Interviewer: The target is a Rieske domain-containing protein from Komagataeibacter: MQSMKQVPSGSRALCTLEAAREAPQRVLCDGRALVVWMVEEDRPGVIDDRCPHGNARLSAGYVLYGRIVCPLHMWTFGPDGCAQAPGGRTEAAGPAPRAYECWVSGGQVWARV

The starting antibody Fv is: VH: QVQLQESGPGLVKPSETLSLTCTVSGFPVDEQLWHWVRQAPGKGLEWLGVIIDGRETEYNTPFTSRLTISVDTSKNQFSLKLSSVTAADTAVYYCARNFRGAFDHWGQGTLVTVSS VL: EIVLTQSPDFQSVTPKEKVTITCRASQSVYLGFHWYQQKPDQSPKLLIKYASTLESGIPSRFSGSGSGTDFTLTINSLEAEDAATYYCQQIVDGSVTFGQGTKLEIK

Predicted starting complex, target first:
């Protein structure tokens, strides 16, 4: 049984669970911009907050079927950073956003950054 | 409540530069995506371009050589400059906010006539 | 470039009837697809986003459906104030285009 009171080294609380459930959240962590969203009710996603196709912020987008959607390019990204083109293609236009280990604890979304 | 208002000269001479400003209230202009769209009299909507998070721009292909979109964060405004105008540039010009992929707020539009 | 073709260009309609407007994309667009209403001398107004999500404050008689290349806007019981021009829009790969518009007039 994992202790929910222990915070591993390098862990950061990014935003409340309630906020992430309402909309994608942009969080600045040590000068890095991250987007936080909910893949499922209690499963978050955390990746770099940048669409590789045109520098739009993914946090300005929306969530469909657990994937974050770029508001300008309509590419979607999973919690592993894997991109899908419009229409379900998987061709990458550039490097995938970095994905971060993340979890929910104490009503907060945490990530190892 | 987010509001957008276009302003600028209503008459521009051919070959000169059309310059418009969109004043934004209720939301910071250096966040989200901000677009210019125009509509020639009796015609449909034509997208011109976007400024992204107050920093980067993308332009519709026919306008890439003539169009500049910029932002003034101190006044919470973004602007359009379209150079070398002709009568074909006569239109109502709209500014709009792209919020989460959809244009949810539009200015009221301003008519710009290109005429000698 | 993705071309959006609306049908019909014009339609004279009777109040309380069901009205259907279609928009076809030349290539597949996922859900980066939206509908706008424009009344005479007014700016466009967002009706439906992501093909089928009704914007807040829009009457429930409006609905949207479709995915891929074929999209439909439906007005279930037309009201006189629905006389307007309707535009579909796509945003894919940094390209924003609108359909040519469908004008509805009341008989």
């Amino acid at each position: 049984m994992q202790s929910m009171k222990q915070v591993p080294s390098g862990s950061r609380a990014l935003c409340t669970l309630e906020a992430a459930r309402e909309a994608p959240q942009r969080v600045l962590c040590d000068g890095r911009a991250l987007v936080v969203w909910m893949v499922e009710e209690d499963r978050p996603g955390v990746i770099d907050d940048r669409c590789p196709h045109g520098n739009a912020r993914l946090s300005a987008g929306y969530v469909l079927y657990g994937r974050i959607v770029c508001p300008l390019h309509m590419w979607t990204f999973g919690p592993d950073g894997c991109a899908q083109a419009p229409g379900g293609r998987t061709e990458a236009a550039g490097p995938a956003p970095r994905a971060y280990e993340c979890w929910v604890s104490g009503g907060q979304v945490w990530a190892r950054v | 409540q987010v509001q957008l208002q276009e302003s600028g000269p209503g008459l521009v001479k051919p070959s000169e530069t059309l310059s418009l400003t969109c004043t934004v209230s209720g939301f910071p202009v250096d966040e989200q995506l901000w677009h210019w769209v125009r509509q020639a009299p009796g015609k449909g909507l034509e997208w011109l371009g976007v400024i992204i998070d107050g920093r980067e721009t993308e332009y519709n292909t026919p306008f890439t050589s003539r169009l500049t979109i910029s932002v003034d964060t101190s006044k919470n405004q973004f602007s359009l400059k379209l150079s070398s105008v002709t009568a074909a540039d006569t239109a109502v010009y709209y500014c709009a906010r792209n919020f989460r992929g959809a244009f949810d707020h539009w200015g009221q539009g301003t008519l710009v006539t290109v005429s000698s | 470039e993705i071309v959006l073709t609306q049908s019909p260009d014009f339609q004279s309609v009777t109040p309380k009837e069901k009205v259907t407007i279609t928009c076809r994309a030349s290539q597949s667009v996922y859900l980066g697809f939206h509908w706008y209403q424009q009344k005479p001398d007014q700016s466009p107004k967002l009706l439906i986003k992501y093909a089928s999500t009704l914007e807040s404050g829009i009457p429930s008689r409006f609905s949207g459906s479709g995915s891929g290349t074929d999209f439909t806007l439906t007005i279930n019981s037309l009201e006189a104030e629905d006389a307007a021009t309707y535009y579909c829009q796509q945003i894919v790969d940094g390209s924003v285009t609108f359909g040519q518009g469908t004008k509805l007039e009341i008989k």

Designer: Every structure and effect described here comes from computer prediction, not measurement.

Interviewer: Numbering sequentially along the heavy chain (HC) and light chain (LC), take HC V50Y with LC G32R. The valine rests against target Leu72, and the glycine grazes target Tyr62 and Met74.

Designer: Predicted binding is far weaker than the start's, with no reliable pose. Either site may lack room for a large side chain.

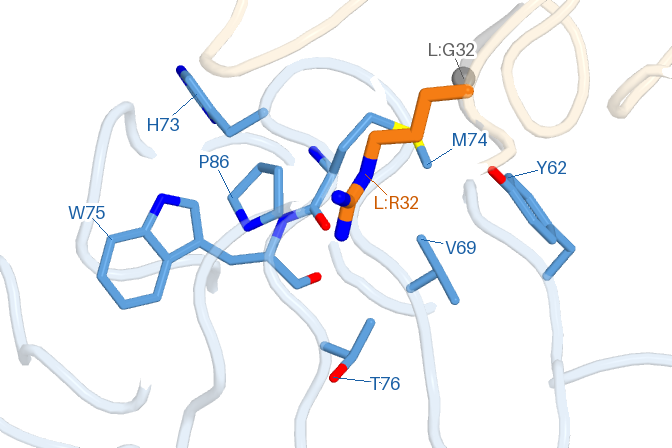
LC G32R, overlaid on the earlier pose near target Tyr62 and Met74, with the old residue gray, the new orange and the target blue. These views use one predicted model apiece and draw its polar contacts as dashes; a bond that most other predictions lack is treated as absent in the text.

Interviewer: What about HC Q32D with LC Y50H? The original residues contact target Ala60 and Tyr62, respectively.

Designer: Predicted affinity is essentially unchanged, so the start remains the incumbent. HC Asp32 trades its contact for a salt bridge with target Arg57, while LC His50 still meets Tyr62, suggesting either ring serves.

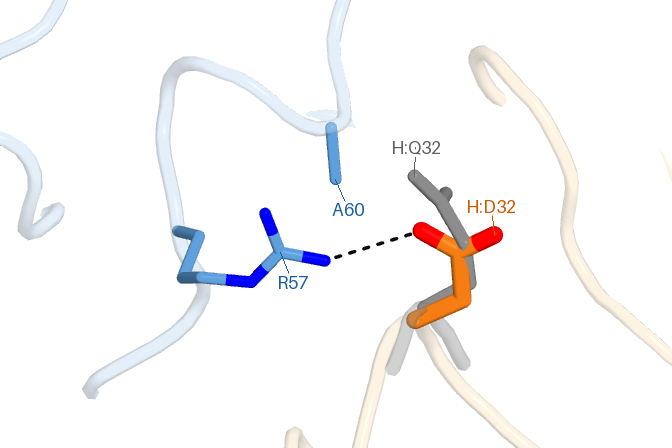
HC Q32D beside target Arg57 and Ala60.

Interviewer: And HC E58F with LC V92W? The glutamate hydrogen-bonds to target His73, and the valine lies against target Pro86.

Designer: This variant greatly underperforms in silico. Its placement is uncertain, so crowding by the aromatic rings is only a guess.

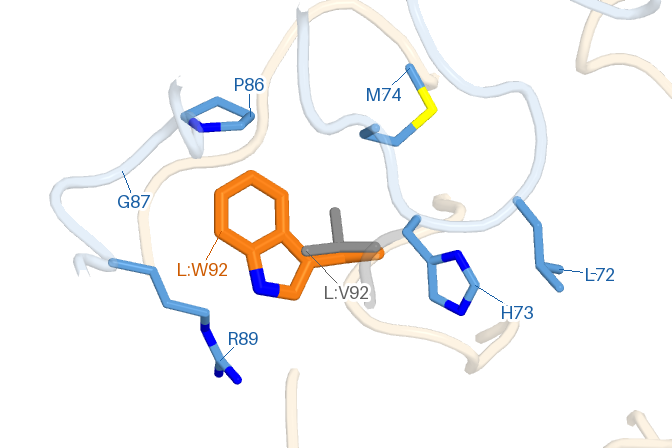
LC V92W near target Met74 and Pro86.

Interviewer: Consider LC L31N and G32M, where leucine contacts target Leu64 and glycine skims target Tyr62 and Met74.

Designer: Predicted affinity is much lower, and no dependable pose emerges. Both variants enlarging LC Gly32 suffer, hinting at tight space, though neither isolates that replacement.

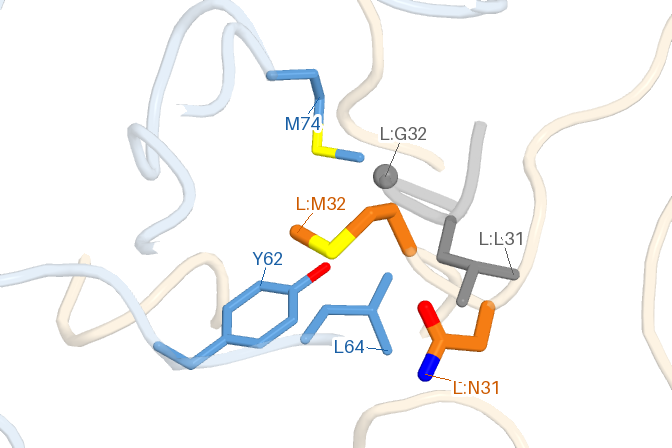
LC L31N and G32M with target Tyr62, Leu64 and Met74.

Interviewer: How about HC Q32M and N98F? The glutamine meets target Ala60, while the asparagine just reaches target Pro71.

Designer: The predicted effect is strongly negative, leaving the binding geometry unresolved. Phenylalanine may be too bulky for this part of CDR-H3.

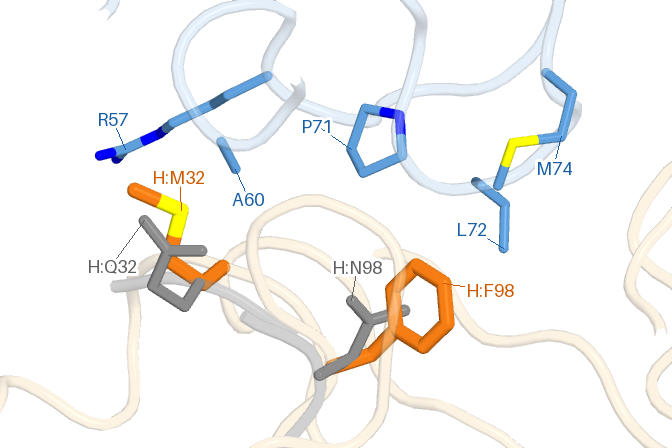
HC Q32M and N98F near target Ala60 and Pro71.

Interviewer: In CDR-L3, what do LC D93I and G94R do? The original backbones hydrogen-bond to those of target His73 and Leu72.

Designer: The variant is predicted to bind far more weakly, without a credible pose. Backbone pairing needs a close approach, which these side chains could obstruct.

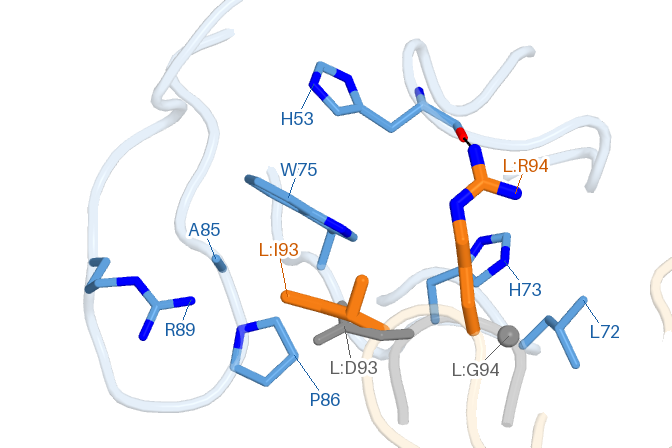
LC D93I and G94R beside target Leu72, His73 and Trp75.

Interviewer: Take HC D53Y and N98L. The aspartate forms a salt bridge with target Arg57, and the asparagine brushes target Pro71.

Designer: Predicted binding is much weaker, so the start still stands. No trustworthy pose shows why, but losing the charge pair could contribute.

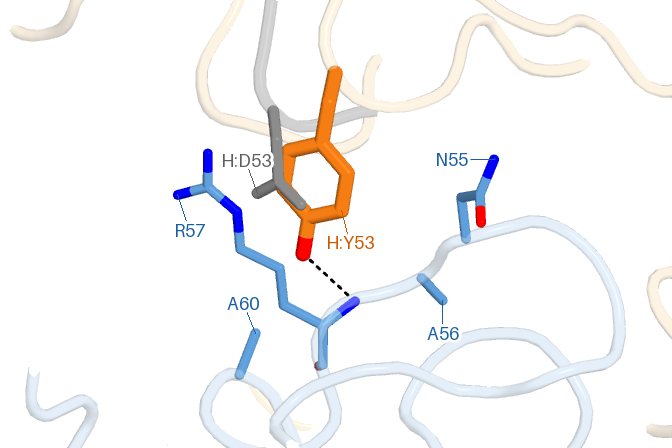
HC D53Y near target Asn55 and Arg57.

Interviewer: What of HC I52Y with LC Y30W? The isoleucine sits against target Ala56 and Leu72. The tyrosine lightly touches a target patch including Leu64, Tyr65 and Met74.

Designer: This variant outperforms the start in silico and becomes the incumbent. HC Tyr52 keeps its packing and hydrogen-bonds to the target's Gly54 backbone, while LC Trp30 settles onto that patch. HC Gln32 loses contact with target Ala60. Fuller coverage of nonpolar surface probably helps, though neither replacement can be credited alone.

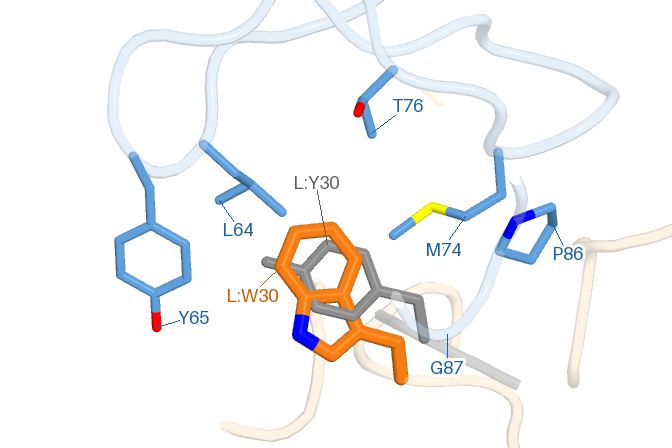
LC Y30W with target Leu64, Tyr65 and Met74.

Interviewer: From there, how do HC L33K and D53P fare? The leucine covers target Pro71 and Leu72, and the aspartate pairs with target Arg57.

Designer: Predicted affinity is far lower, with no convincing placement. Burying a charge against nonpolar residues and removing a salt bridge are both plausible costs.

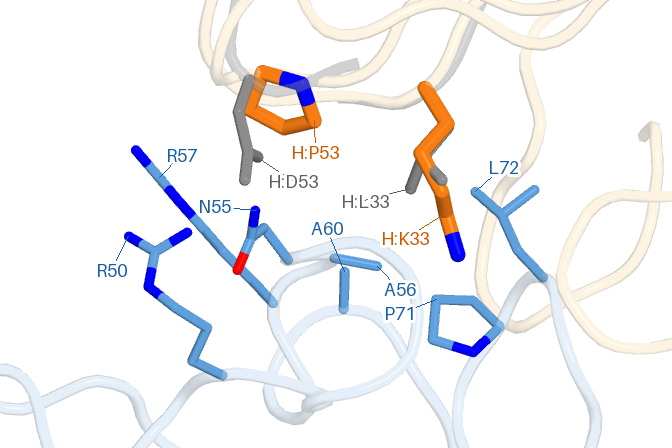
HC L33K and D53P, overlaid on the earlier pose near target Arg57, Pro71 and Leu72.

Interviewer: And HC Y52I with D53E? The tyrosine contacts target Gly54, Ala56 and Leu72, next to the aspartate's bridge to Arg57.

Designer: The pair underperforms the incumbent in silico. HC Glu53 keeps the bridge and adds a hydrogen bond to Arg57's backbone, but HC Ile52 loses the Gly54 bond. That loss, or strain from the longer acid, may be responsible.

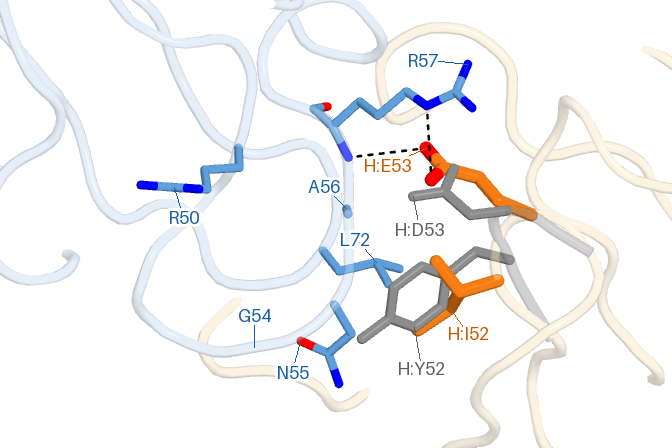
HC Y52I and D53E beside target Gly54, Ala56 and Arg57.

Interviewer: Consider HC D53N and R100S. The aspartate pairs with target Arg57, while the arginine hydrogen-bonds along the target backbone at Ser59, Ala60 and Gly61.

Designer: The predicted effect is sharply negative. HC Asn53 hydrogen-bonds to target Asn55 and Arg57 without a salt bridge. HC Ser100 touches target Tyr62 but keeps only the Gly61 bond, and LC Trp30 and Val92 lose target Met74. The neutral pair apparently cannot sustain the same network.

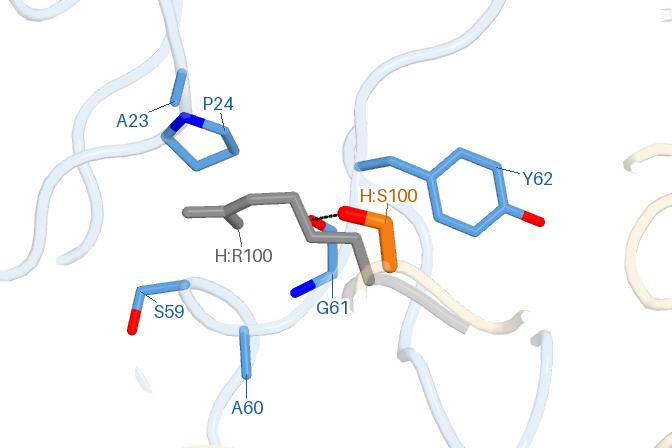
HC R100S near target Ser59, Ala60, Gly61 and Tyr62.

Interviewer: What about HC E56D with LC F33L? The glutamate grazes target Gly54 and Asn55, and the phenylalanine has no consistent target contact.

Designer: Predicted affinity is higher, and both replacements carry forward. The contacts don't explain it: neither residue gains any, and LC Val92 loses its packing against target Pro86.

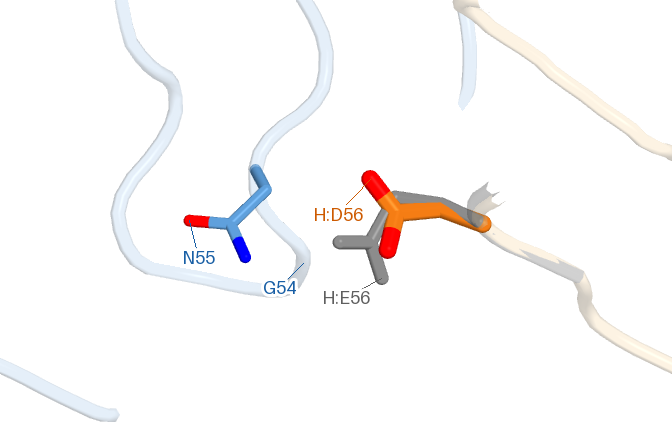
HC E56D beside target Gly54 and Asn55.

Interviewer: Take HC R100F with LC D93Y. The arginine holds the target backbone from Ser59 to Gly61, and the aspartate now bonds to target His73 and Trp75.

Designer: This variant is predicted to bind more weakly. It adopts a different pose, with HC Phe100 against target Tyr62 and Met74, and LC Tyr93 against target His53 and Trp75. Aromatic packing seems not to repay the lost hydrogen bonds.

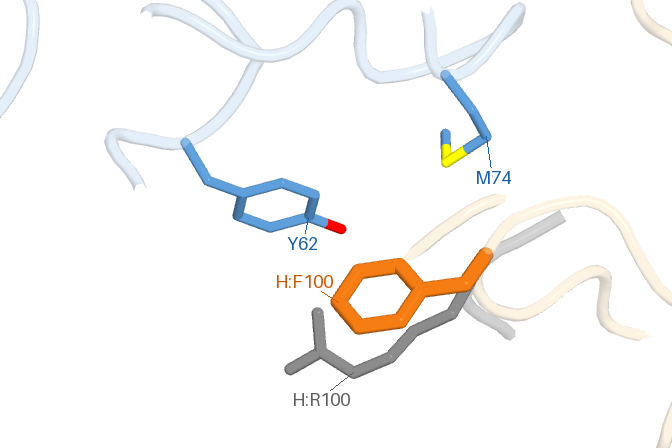
HC R100F near target Tyr62 and Met74, with the old binder overlaid on the new pose.

Interviewer: And HC L33D with LC W30F? The leucine meets target Pro71 and Leu72. The tryptophan now spans target Leu64, Met74, Thr76, Ala85 and Pro86.

Designer: Predicted binding is far weaker, and the pose is uncertain. Charge again looks unsuited to HC position 33, though the smaller LC ring may also matter.

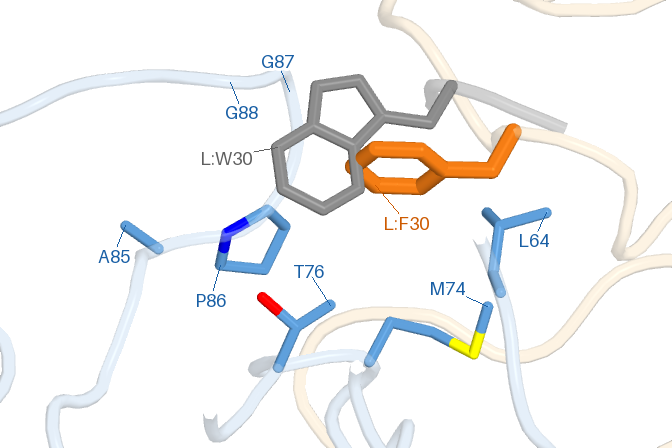
LC W30F with target Leu64, Met74 and Pro86.

Interviewer: How about LC D93E and G94A? These positions pair with the backbone of target His73 and Leu72, and the aspartate also bonds to target Trp75.

Designer: The variant is predicted to bind more tightly and becomes the incumbent. Those bonds persist, and LC Glu93 adds a salt bridge with target Arg89, although HC Glu58 loses its bond to His73. Glutamate's longer reach plausibly helps, while alanine appears small enough to fit.

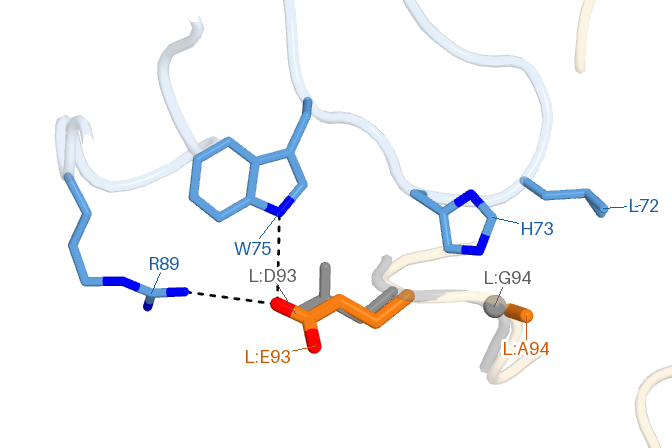
LC D93E and G94A beside target Leu72, His73, Trp75 and Arg89.

Interviewer: What do HC D56R and R100K do? The aspartate brushes target Asn55, and the arginine bonds to target Ser59, Ala60 and Gly61.

Designer: They underperform heavily in silico. The pose shifts, HC Lys100 only skims target Tyr62 and Met74, and HC Arg56 lies against target Arg57. HC Asn98 and LC Leu31 lose contacts too. Charge repulsion and the missing backbone bonds are likely causes.

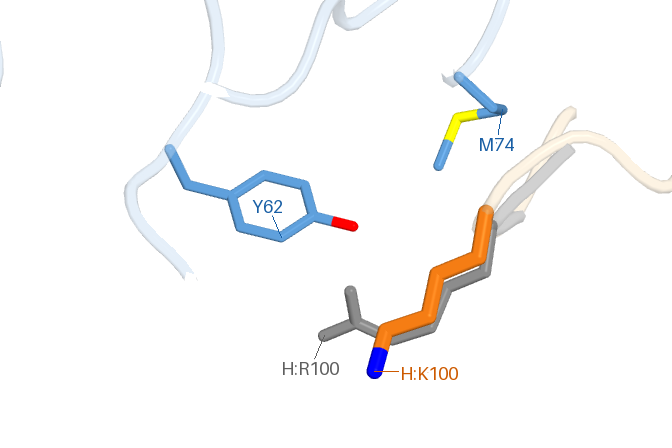
HC R100K near target Tyr62 and Met74, with the old binder overlaid on the new pose.

Interviewer: Which design ranks highest overall?

Designer: The one carrying HC I52Y and E56D with LC Y30W, F33L, D93E and G94A. Its predicted binding is far stronger than the start's, with a confidently modelled interface: VH: QVQLQESGPGLVKPSETLSLTCTVSGFPVDEQLWHWVRQAPGKGLEWLGVIYDGRDTEYNTPFTSRLTISVDTSKNQFSLKLSSVTAADTAVYYCARNFRGAFDHWGQGTLVTVSS VL: EIVLTQSPDFQSVTPKEKVTITCRASQSVWLGLHWYQQKPDQSPKLLIKYASTLESGIPSRFSGSGSGTDFTLTINSLEAEDAATYYCQQIVEASVTFGQGTKLEIK

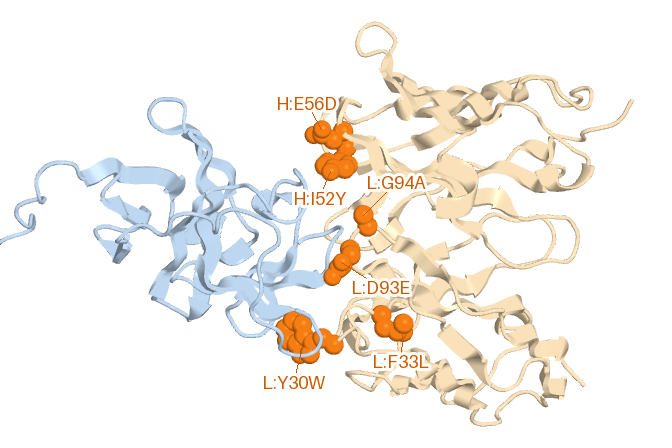
The final complex, with the target pale blue, the binder pale orange and side chains differing from the start as orange spheres.

Interviewer: What does this target want from a binder?

Designer: The predictions favor nonpolar cover for two target patches. HC Leu33, Val50 and Tyr52, with LC Ile91, gather around the patch at Pro71 and Leu72. LC Trp30, Leu31, Tyr50 and Val92 cover the one containing Tyr62, Leu64, Met74 and Pro86.

They also favor polar anchors: HC Arg100 along the target's Ser59 to Gly61 backbone, HC Asp53 facing target Arg57, and LC Glu93 reaching target Arg89. A small residue at LC 94 appears to preserve backbone pairing with target Leu72.

Because the replacements come in pairs, individual preferences remain inferences. Still, the predictions argue against charge at HC 33, a positive residue at HC 56, replacing HC Arg100, and bulk at HC 50 and 98 or LC 32, 92 and 94.